User: My target is an Actinomycetes protein containing a tetratrico peptide repeat group 5 domain, and this sequence may cover just one domain.

Target sequence: MTTVDEAVERGWANADPDDPEPTVEHFRALLAEHPDDVVALFEYAGSLDYAGHEAEAAPAYERAFAAGLDGDRLRQGLIQYGSTLRNLGRHDEAIAALERADREFPGHDSVRAFLALALTSAGRAPEAVALLLALAVDRVPSPDLQRYQRALRGYAAELTTTPNTD

Starting 76-residue minibinder: MDYRRVFAGFRRLMEREGSSDPEVALYLAFISLGEAEDASEETPRAVLEILEEIARDGIGPASRALLRELEEAREE

Backbone model:
């Protein structure tokens, strides 16, 4: 475990959602001590997001991506960045980030869930409903859902099909 | 794990966070699937796994609150 990793654990251990600015300051200081460390960049971005500073968080996530964030932190970062962009009203960019997460890290329930939220915010509710129906049918072994699986998957497919109205 | 008690706790927590947050609505929908009557524990176990992944990857107040509750439930 690195010195940066220990500081990250310490910063989140004492985080207070009702008073988040000390957490932001902790990670700002960590990044100042390690200005090129990709983990420090990512966690600083996360602290800004945690504190509701989405306008500042978005470029901080972008810096982490440019610095070579990879692995599971990249998957998490794309999800968090997508949510930040959704809150900023940057819907197409939010969807693109979450679609990238789905391409690079397939099979994650969280990616589908947050993509559905981004689609909903973008006014693309039929696609969001289709994703959530598929997620429920794929992952929840309820006898009732299993009984209706074929119909539910059919409705999901219909929701994502572009109408041939013209 | 006592899934009924755990999911009841999750529901109370999300209702305190308020329904205007889209993340809360998402969590309540899955919590409701986990509370459904079932002859086995397979359904609530699967739903718990879904909730853990979503909460771990979320950053908003609802995600953080749910993650803390999940971690506490595992430590018991």

Where does the binder sit?

Expert: On a mostly helical surface. The target offers a hydrophobic stretch around Ala113, Phe114, Leu117 and Leu135, a polar patch around Arg75, Gln76 and Ser110, and the aromatic Trp12 and Tyr50. Every structure and outcome here is a computed prediction, with nothing measured in a lab.

User: Binder Thr43 in helix 3 grazes target Val140, Pro141 and Ser142, while loop residue Ile59 rests against target Asp49, Tyr50 and Gln80. Would ordering Thr43 to Met with Ile59 to Tyr give me a better binder?

Expert: No, it is predicted to be far worse. No reliable pose emerges, so the new contacts are unknown. Tyrosine may be too bulky for the isoleucine's place, but either mutation could be responsible.

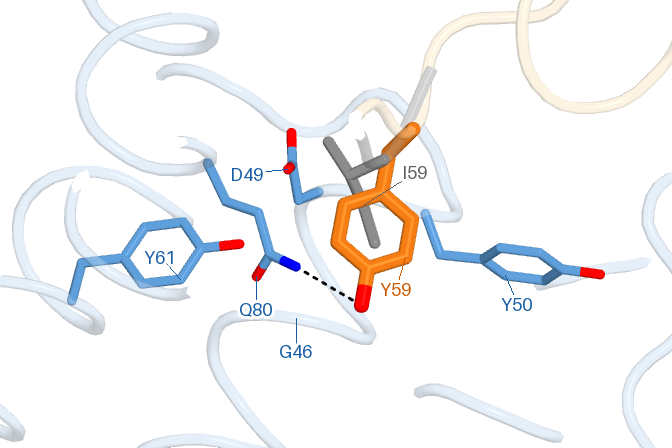
Ile59 to Tyr near target Asp49, Tyr50 and Gln80, with the old side chain gray, the new one orange and target residues blue. Each close-up shows one of several predicted models, with close polar atoms joined by dashes; a bond that most other predictions lack is treated as absent in the text.

User: Could Asp57 to Leu cost the binder some grip? This helix 3 aspartate forms a salt bridge with target Arg75, hydrogen bonds to target Gln76 and Ser110, and touches target Ile79.

Expert: Yes, the predicted grip loosens sharply, and the binder has no dependable placement. Leucine is roughly similar in shape but has no charge or side-chain hydrogen bonding, so those polar interactions probably anchor the interface.

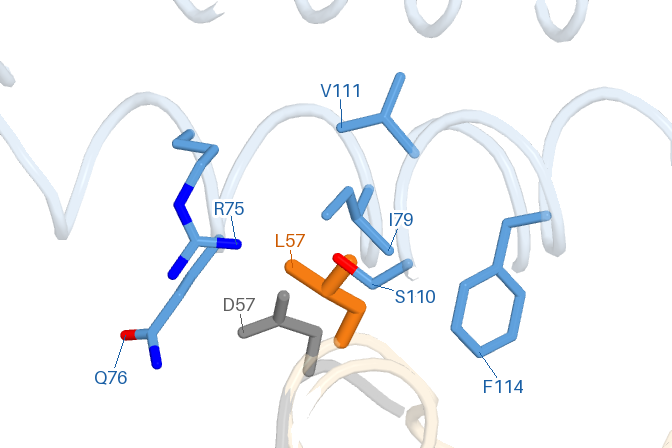
Asp57 to Leu, overlaid on the earlier pose beside target Arg75, Gln76, Ile79 and Ser110.

User: Does Leu26 to Phe with Ser63 to Leu strengthen binding? Leu26 in helix 2 lies against target Ala113 and Leu117, and Ser63 in helix 4 has no lasting target contact.

Expert: No, predicted binding gets much weaker, with no trustworthy pose. The ring may crowd a spot that fits leucine, though I cannot separate that from losing the serine.

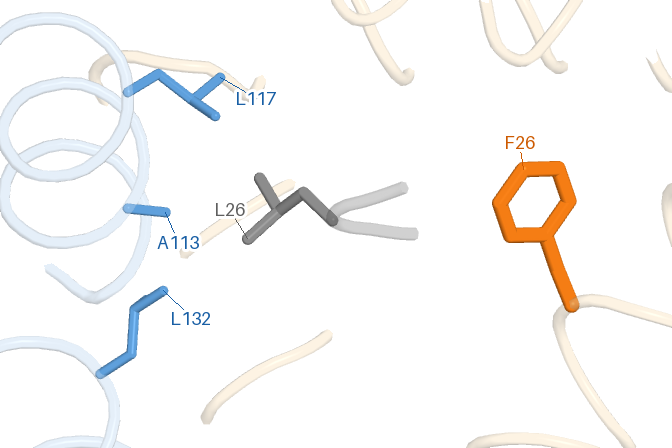
Leu26 to Phe, overlaid on the earlier pose beside target Ala113, Leu117 and Leu132.

User: Gly9 in the binder's helix 1 makes no consistent target contact. Would Gly9 to Ala give me a better binder?

Expert: Yes, a better one is predicted, and it becomes the running best. Ala9 also stays off the target, but binder Leu26 gains contact with target Leu132. Alanine favors helices more than glycine does, so it may steady the fold.

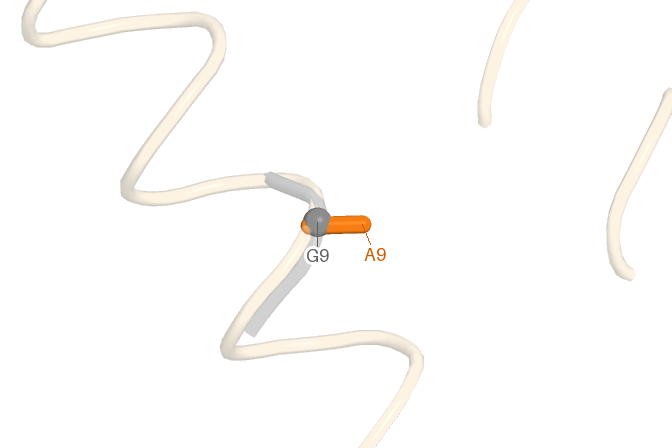
Gly9 to Ala, with no target residue close enough to draw.

User: With Ala9 kept, could Glu53 to Leu plus Arg64 to Ala loosen the grip? Glu53 in helix 3 lies along target His108, Asp109 and Ser110, hydrogen bonding to the backbone of the latter two and to the serine's side chain. Arg64 in helix 4 leans on target Tyr50.

Expert: Yes, the modelled grip is far looser, and no clear pose remains. Leucine cannot make the glutamate's hydrogen bonds, a plausible cause, although alanine also removes most of the side chain that meets target Tyr50.

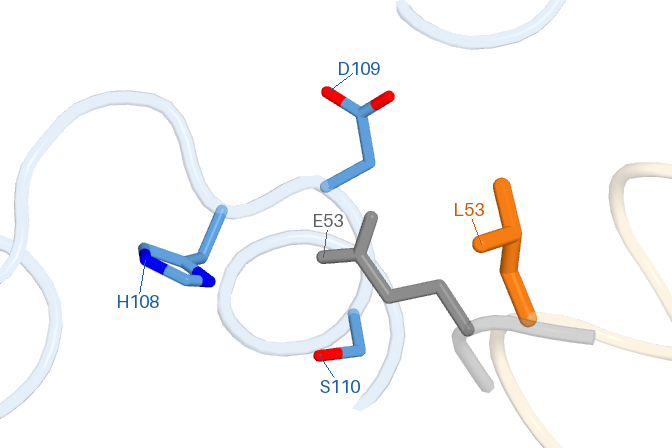
Glu53 to Leu beside target His108, Asp109 and Ser110.

User: At those same positions, does Glu53 to His with Arg64 to Phe strengthen binding?

Expert: No, computed binding is much weaker than for the running best, again without a reliable pose. Histidine can hydrogen bond, but may lack the reach and geometry of the carboxylate. The phenylalanine could also contribute.

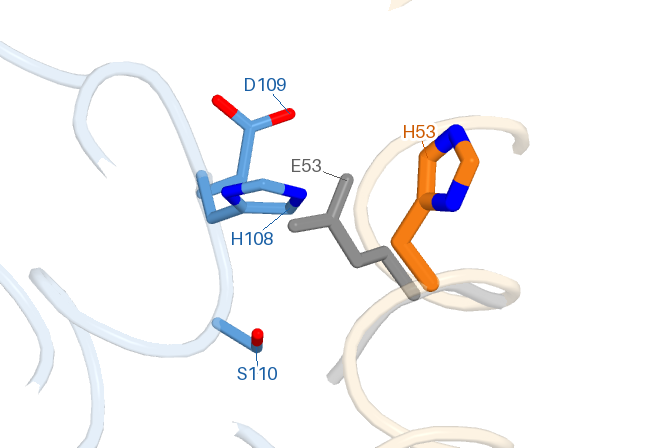
Glu53 to His, overlaid on the earlier pose beside target His108, Asp109 and Ser110.

User: In the running best, Thr43 touches target Ser142 and hydrogen bonds to its backbone, while Ala46, a turn along helix 3, meets target Pro141. Would Thr43 to Asp with Ala46 to Ser be a better binder to order?

Expert: No, the prediction is far worse. Asp43 loses steady contact, while Ser46 hydrogen bonds to the backbone of target Arg139. Binder Glu37 picks up target Val140 and Ser142, and binder Glu42 reaches target Pro143. These gains apparently fail to replace the original fit against this target loop.

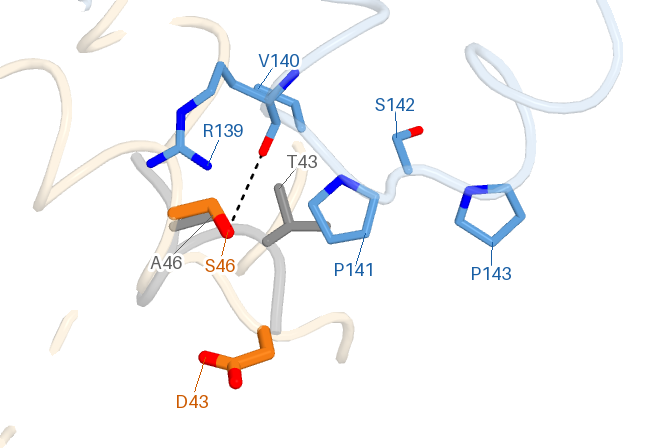
Ala46 to Ser and Thr43 to Asp beside target Arg139 through Pro143.

User: Could Tyr27 to Phe with Ala46 to Arg cost some grip? Tyr27 in helix 2 has no stable target contact, and Ala46 still meets target Pro141.

Expert: Yes, a large loss is predicted. Phe27 stays off the target and Arg46 keeps the proline contact, but binder Glu49 loses its salt bridge with target Arg139. The new arginine might compete for that glutamate or repel the target's arginine, though its effect is not isolated.

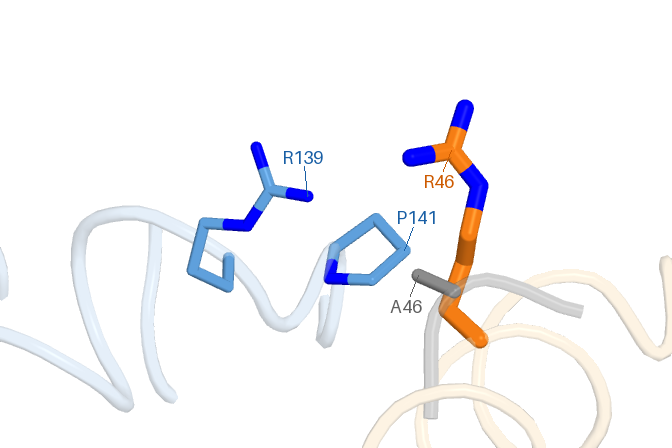
Ala46 to Arg beside target Arg139 and Pro141.

User: Does Glu42 to Gln with Glu53 to Met strengthen binding? Glu42 in helix 3 rests on target Pro141, and Glu53 hydrogen bonds to target Asp109 and Ser110.

Expert: No, binding is expected to be much weaker, and the placement is uncertain. Methionine is long and flexible but lacks the carboxylate, suggesting that length alone is insufficient at position 53. The glutamine may matter too.

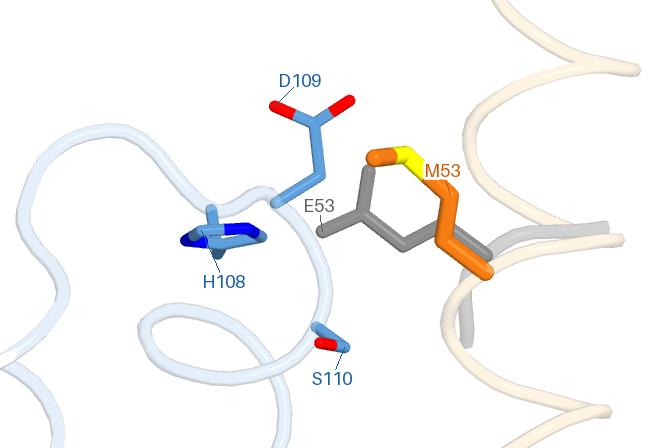
Glu53 to Met, overlaid on the earlier pose beside target His108, Asp109 and Ser110.

User: In the binder's helix 3, Ile50 sits against target Asp109 and Arg139, while Arg56 just brushes target Gln76. Would ordering Ile50 to Tyr with Arg56 to His improve on what I have?

Expert: No, this design is predicted to be far worse and finds no convincing pose. Ile50 is the more engaged residue, so crowding by tyrosine is a reasonable but unproven explanation.

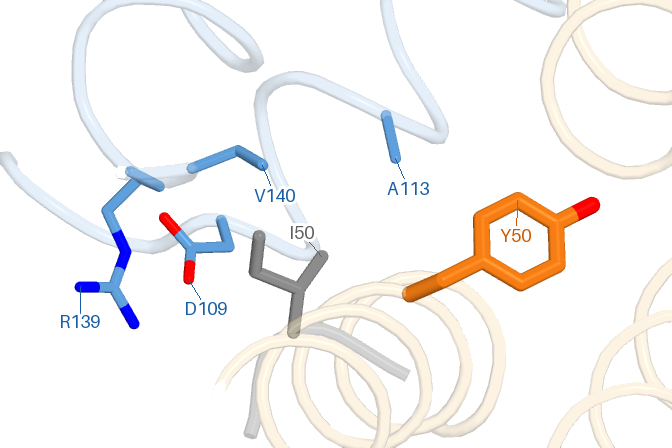
Ile50 to Tyr, overlaid on the earlier pose beside target Asp109, Ala113, Arg139 and Val140.

User: Could Glu42 to Leu with Gly58 to Tyr weaken the hold? Glu42 contacts target Pro141, and Gly58, in the loop after helix 3, skims target Phe114.

Expert: Yes, the predicted hold weakens greatly, leaving no pose to trust. The loop may need glycine's backbone freedom or lack room for a ring. However, both designs that replace Glu42 fare badly, so that loss could also count.

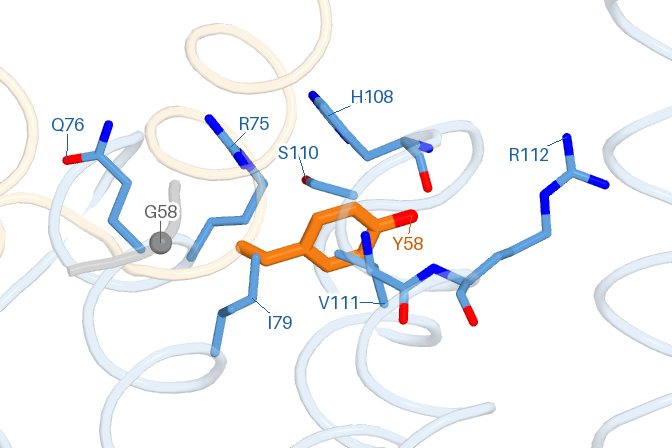
Gly58 to Tyr, overlaid on the earlier pose near target Arg75, Gln76, Ile79 and Ser110.

User: Does Glu53 to Ile with Ile54 to Ser strengthen binding? Next to Glu53 and its hydrogen bonds, binder Ile54 nestles against target Ser110, Ala113 and Phe114.

Expert: No, modelled binding falls steeply, with no settled arrangement. The pair removes a hydrogen bond acceptor and shrinks a hydrophobic side chain, probably undermining two adjacent contacts at once.

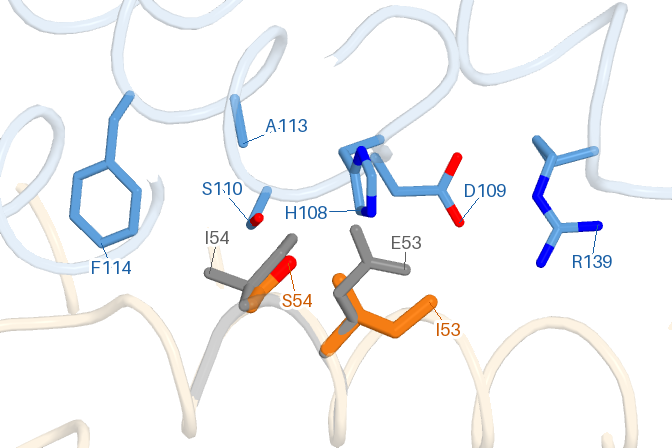
Glu53 to Ile and Ile54 to Ser, overlaid on the earlier pose near target Asp109, Ser110, Ala113 and Phe114.

User: Neither Ala25 in the binder's helix 2 nor Leu48 in helix 3 regularly touches the target. Would Ala25 to Arg with Leu48 to Phe give me a better binder?

Expert: Yes, it is predicted to be better, and both join Ala9 in the running best. Neither new residue engages the target. Elsewhere, binder Asp57 gains packing against target Gln76, and binder Pro61 meets target Pro17 and Tyr50, while binder Ile59 leaves that tyrosine. One or both mutations may adjust how the helices sit together.

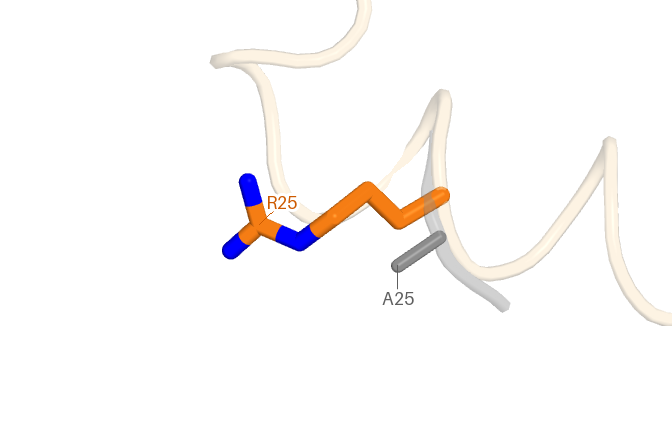
Ala25 to Arg, with no target residue close enough to draw.

User: Could Asp38 to Leu with Arg68 to Ser cost this new design some grip? Loop residue Asp38 grazes target Pro143, and Arg68 in helix 4 hydrogen bonds to the backbone of target Trp12.

Expert: Yes, the computed grip loosens greatly. Neither replacement keeps a steady contact, the binder shifts, and its Asp57 loses contact with target Gln76 and a backbone hydrogen bond to target Gln80. Arg68 may help hold the orientation, though the loop mutation could also disturb it.

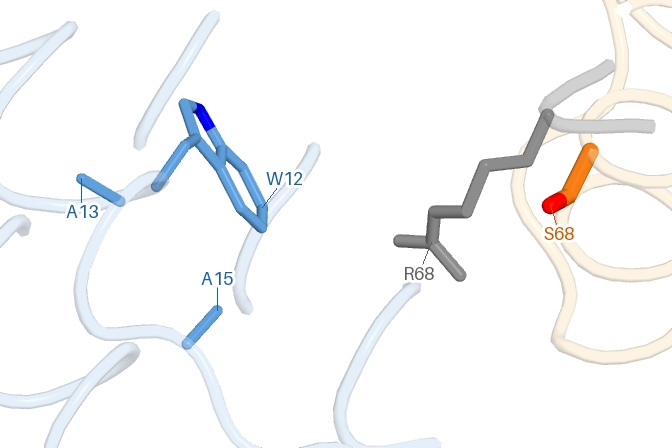
Arg68 to Ser beside target Trp12, Ala13 and Ala15.

User: Does Phe10 to Ala with Glu17 to Met strengthen binding? Both sit in the binder's helix 1 without persistent target contacts.

Expert: Yes, predicted binding strengthens, and both carry forward into the running best. Neither new side chain engages the target, so the contacts do not explain the gain.

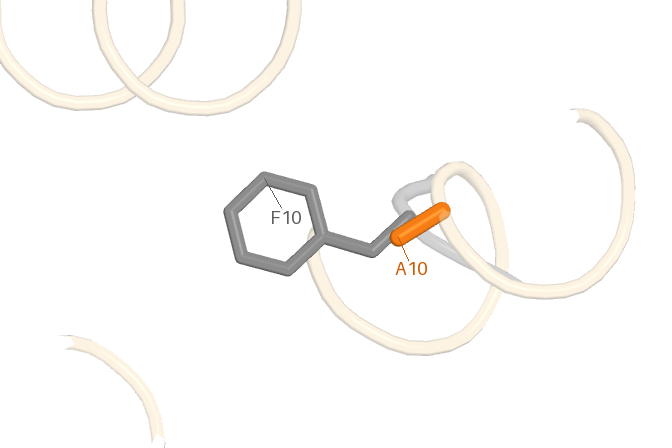
Phe10 to Ala, with no target residue close enough to draw.

User: Binder Glu53 still hydrogen bonds to target Asp109 and Ser110, and binder Asp57 engages target Arg75, Gln76, Ile79, Gln80 and Ser110. Would ordering Glu53 to Thr with Asp57 to Gln give me a better binder?

Expert: No, a far worse one is predicted, with no reliable pose. Both replacements are polar, but threonine is shorter than glutamate and glutamine cannot form a salt bridge. Polarity alone seems insufficient for this pair.

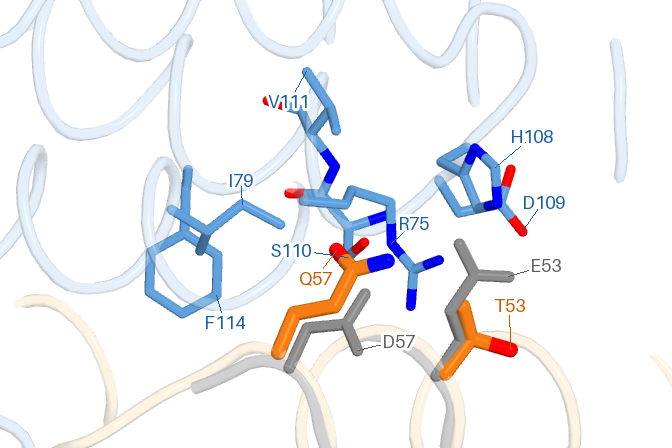
Asp57 to Gln and Glu53 to Thr, overlaid on the earlier pose near target Arg75, His108, Asp109 and Ser110.

User: Which design is best overall?

Expert: The one combining Gly9 to Ala, Phe10 to Ala, Glu17 to Met, Ala25 to Arg and Leu48 to Phe. It is predicted to be far better than the start, with a confidently modelled interface.

Final sequence: MDYRRVFAAARRLMERMGSSDPEVRLYLAFISLGEAEDASEETPRAVFEILEEIARDGIGPASRALLRELEEAREE

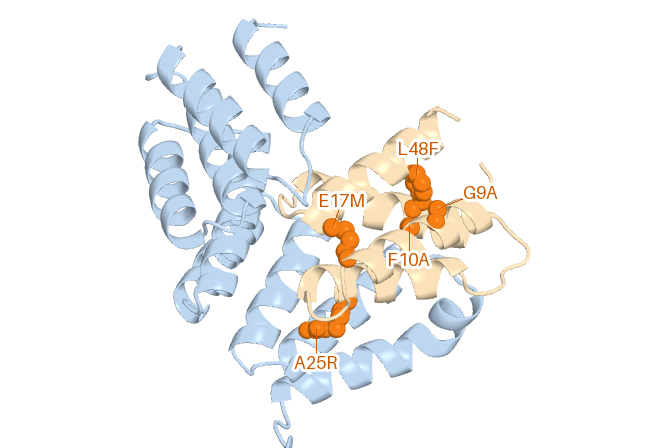
The whole final complex, with the target pale blue, the binder pale orange and side chains that differ from the start as orange spheres.

User: What does this target want from a binder?

Expert: The predictions favor two acidic side chains on helix 3: Asp57 facing target Arg75, Gln76 and Ser110, and Glu53 reaching the backbone of target Asp109 and Ser110, despite the nearby like charge. A single mutation supports Asp57. Every Glu53 replacement fares badly, but each comes with a second mutation.

Around them, the favored design uses aliphatic side chains: Leu26 against target Leu117 and Leu132, Ile50 against target Leu135 and Arg139, Ile54 against target Ala113 and Phe114, and Ile59 against target Trp12 and Gln80. Binder Pro61 and Arg64 cover target Tyr50. Binder Glu23 pairs with target Arg86, and binder Phe30, Leu33 and Val47 cover target Leu135 or Val140, though no mutation tests those four.

With the caution that paired mutations share the blame, the predictions argue against aromatic rings at binder positions 26, 50, 58 and 59, and against disturbing Glu42, Thr43, Ala46, Arg64 or Arg68. They favor preserving the contact face and tuning the helices behind it, since every gain comes from positions without steady target contact.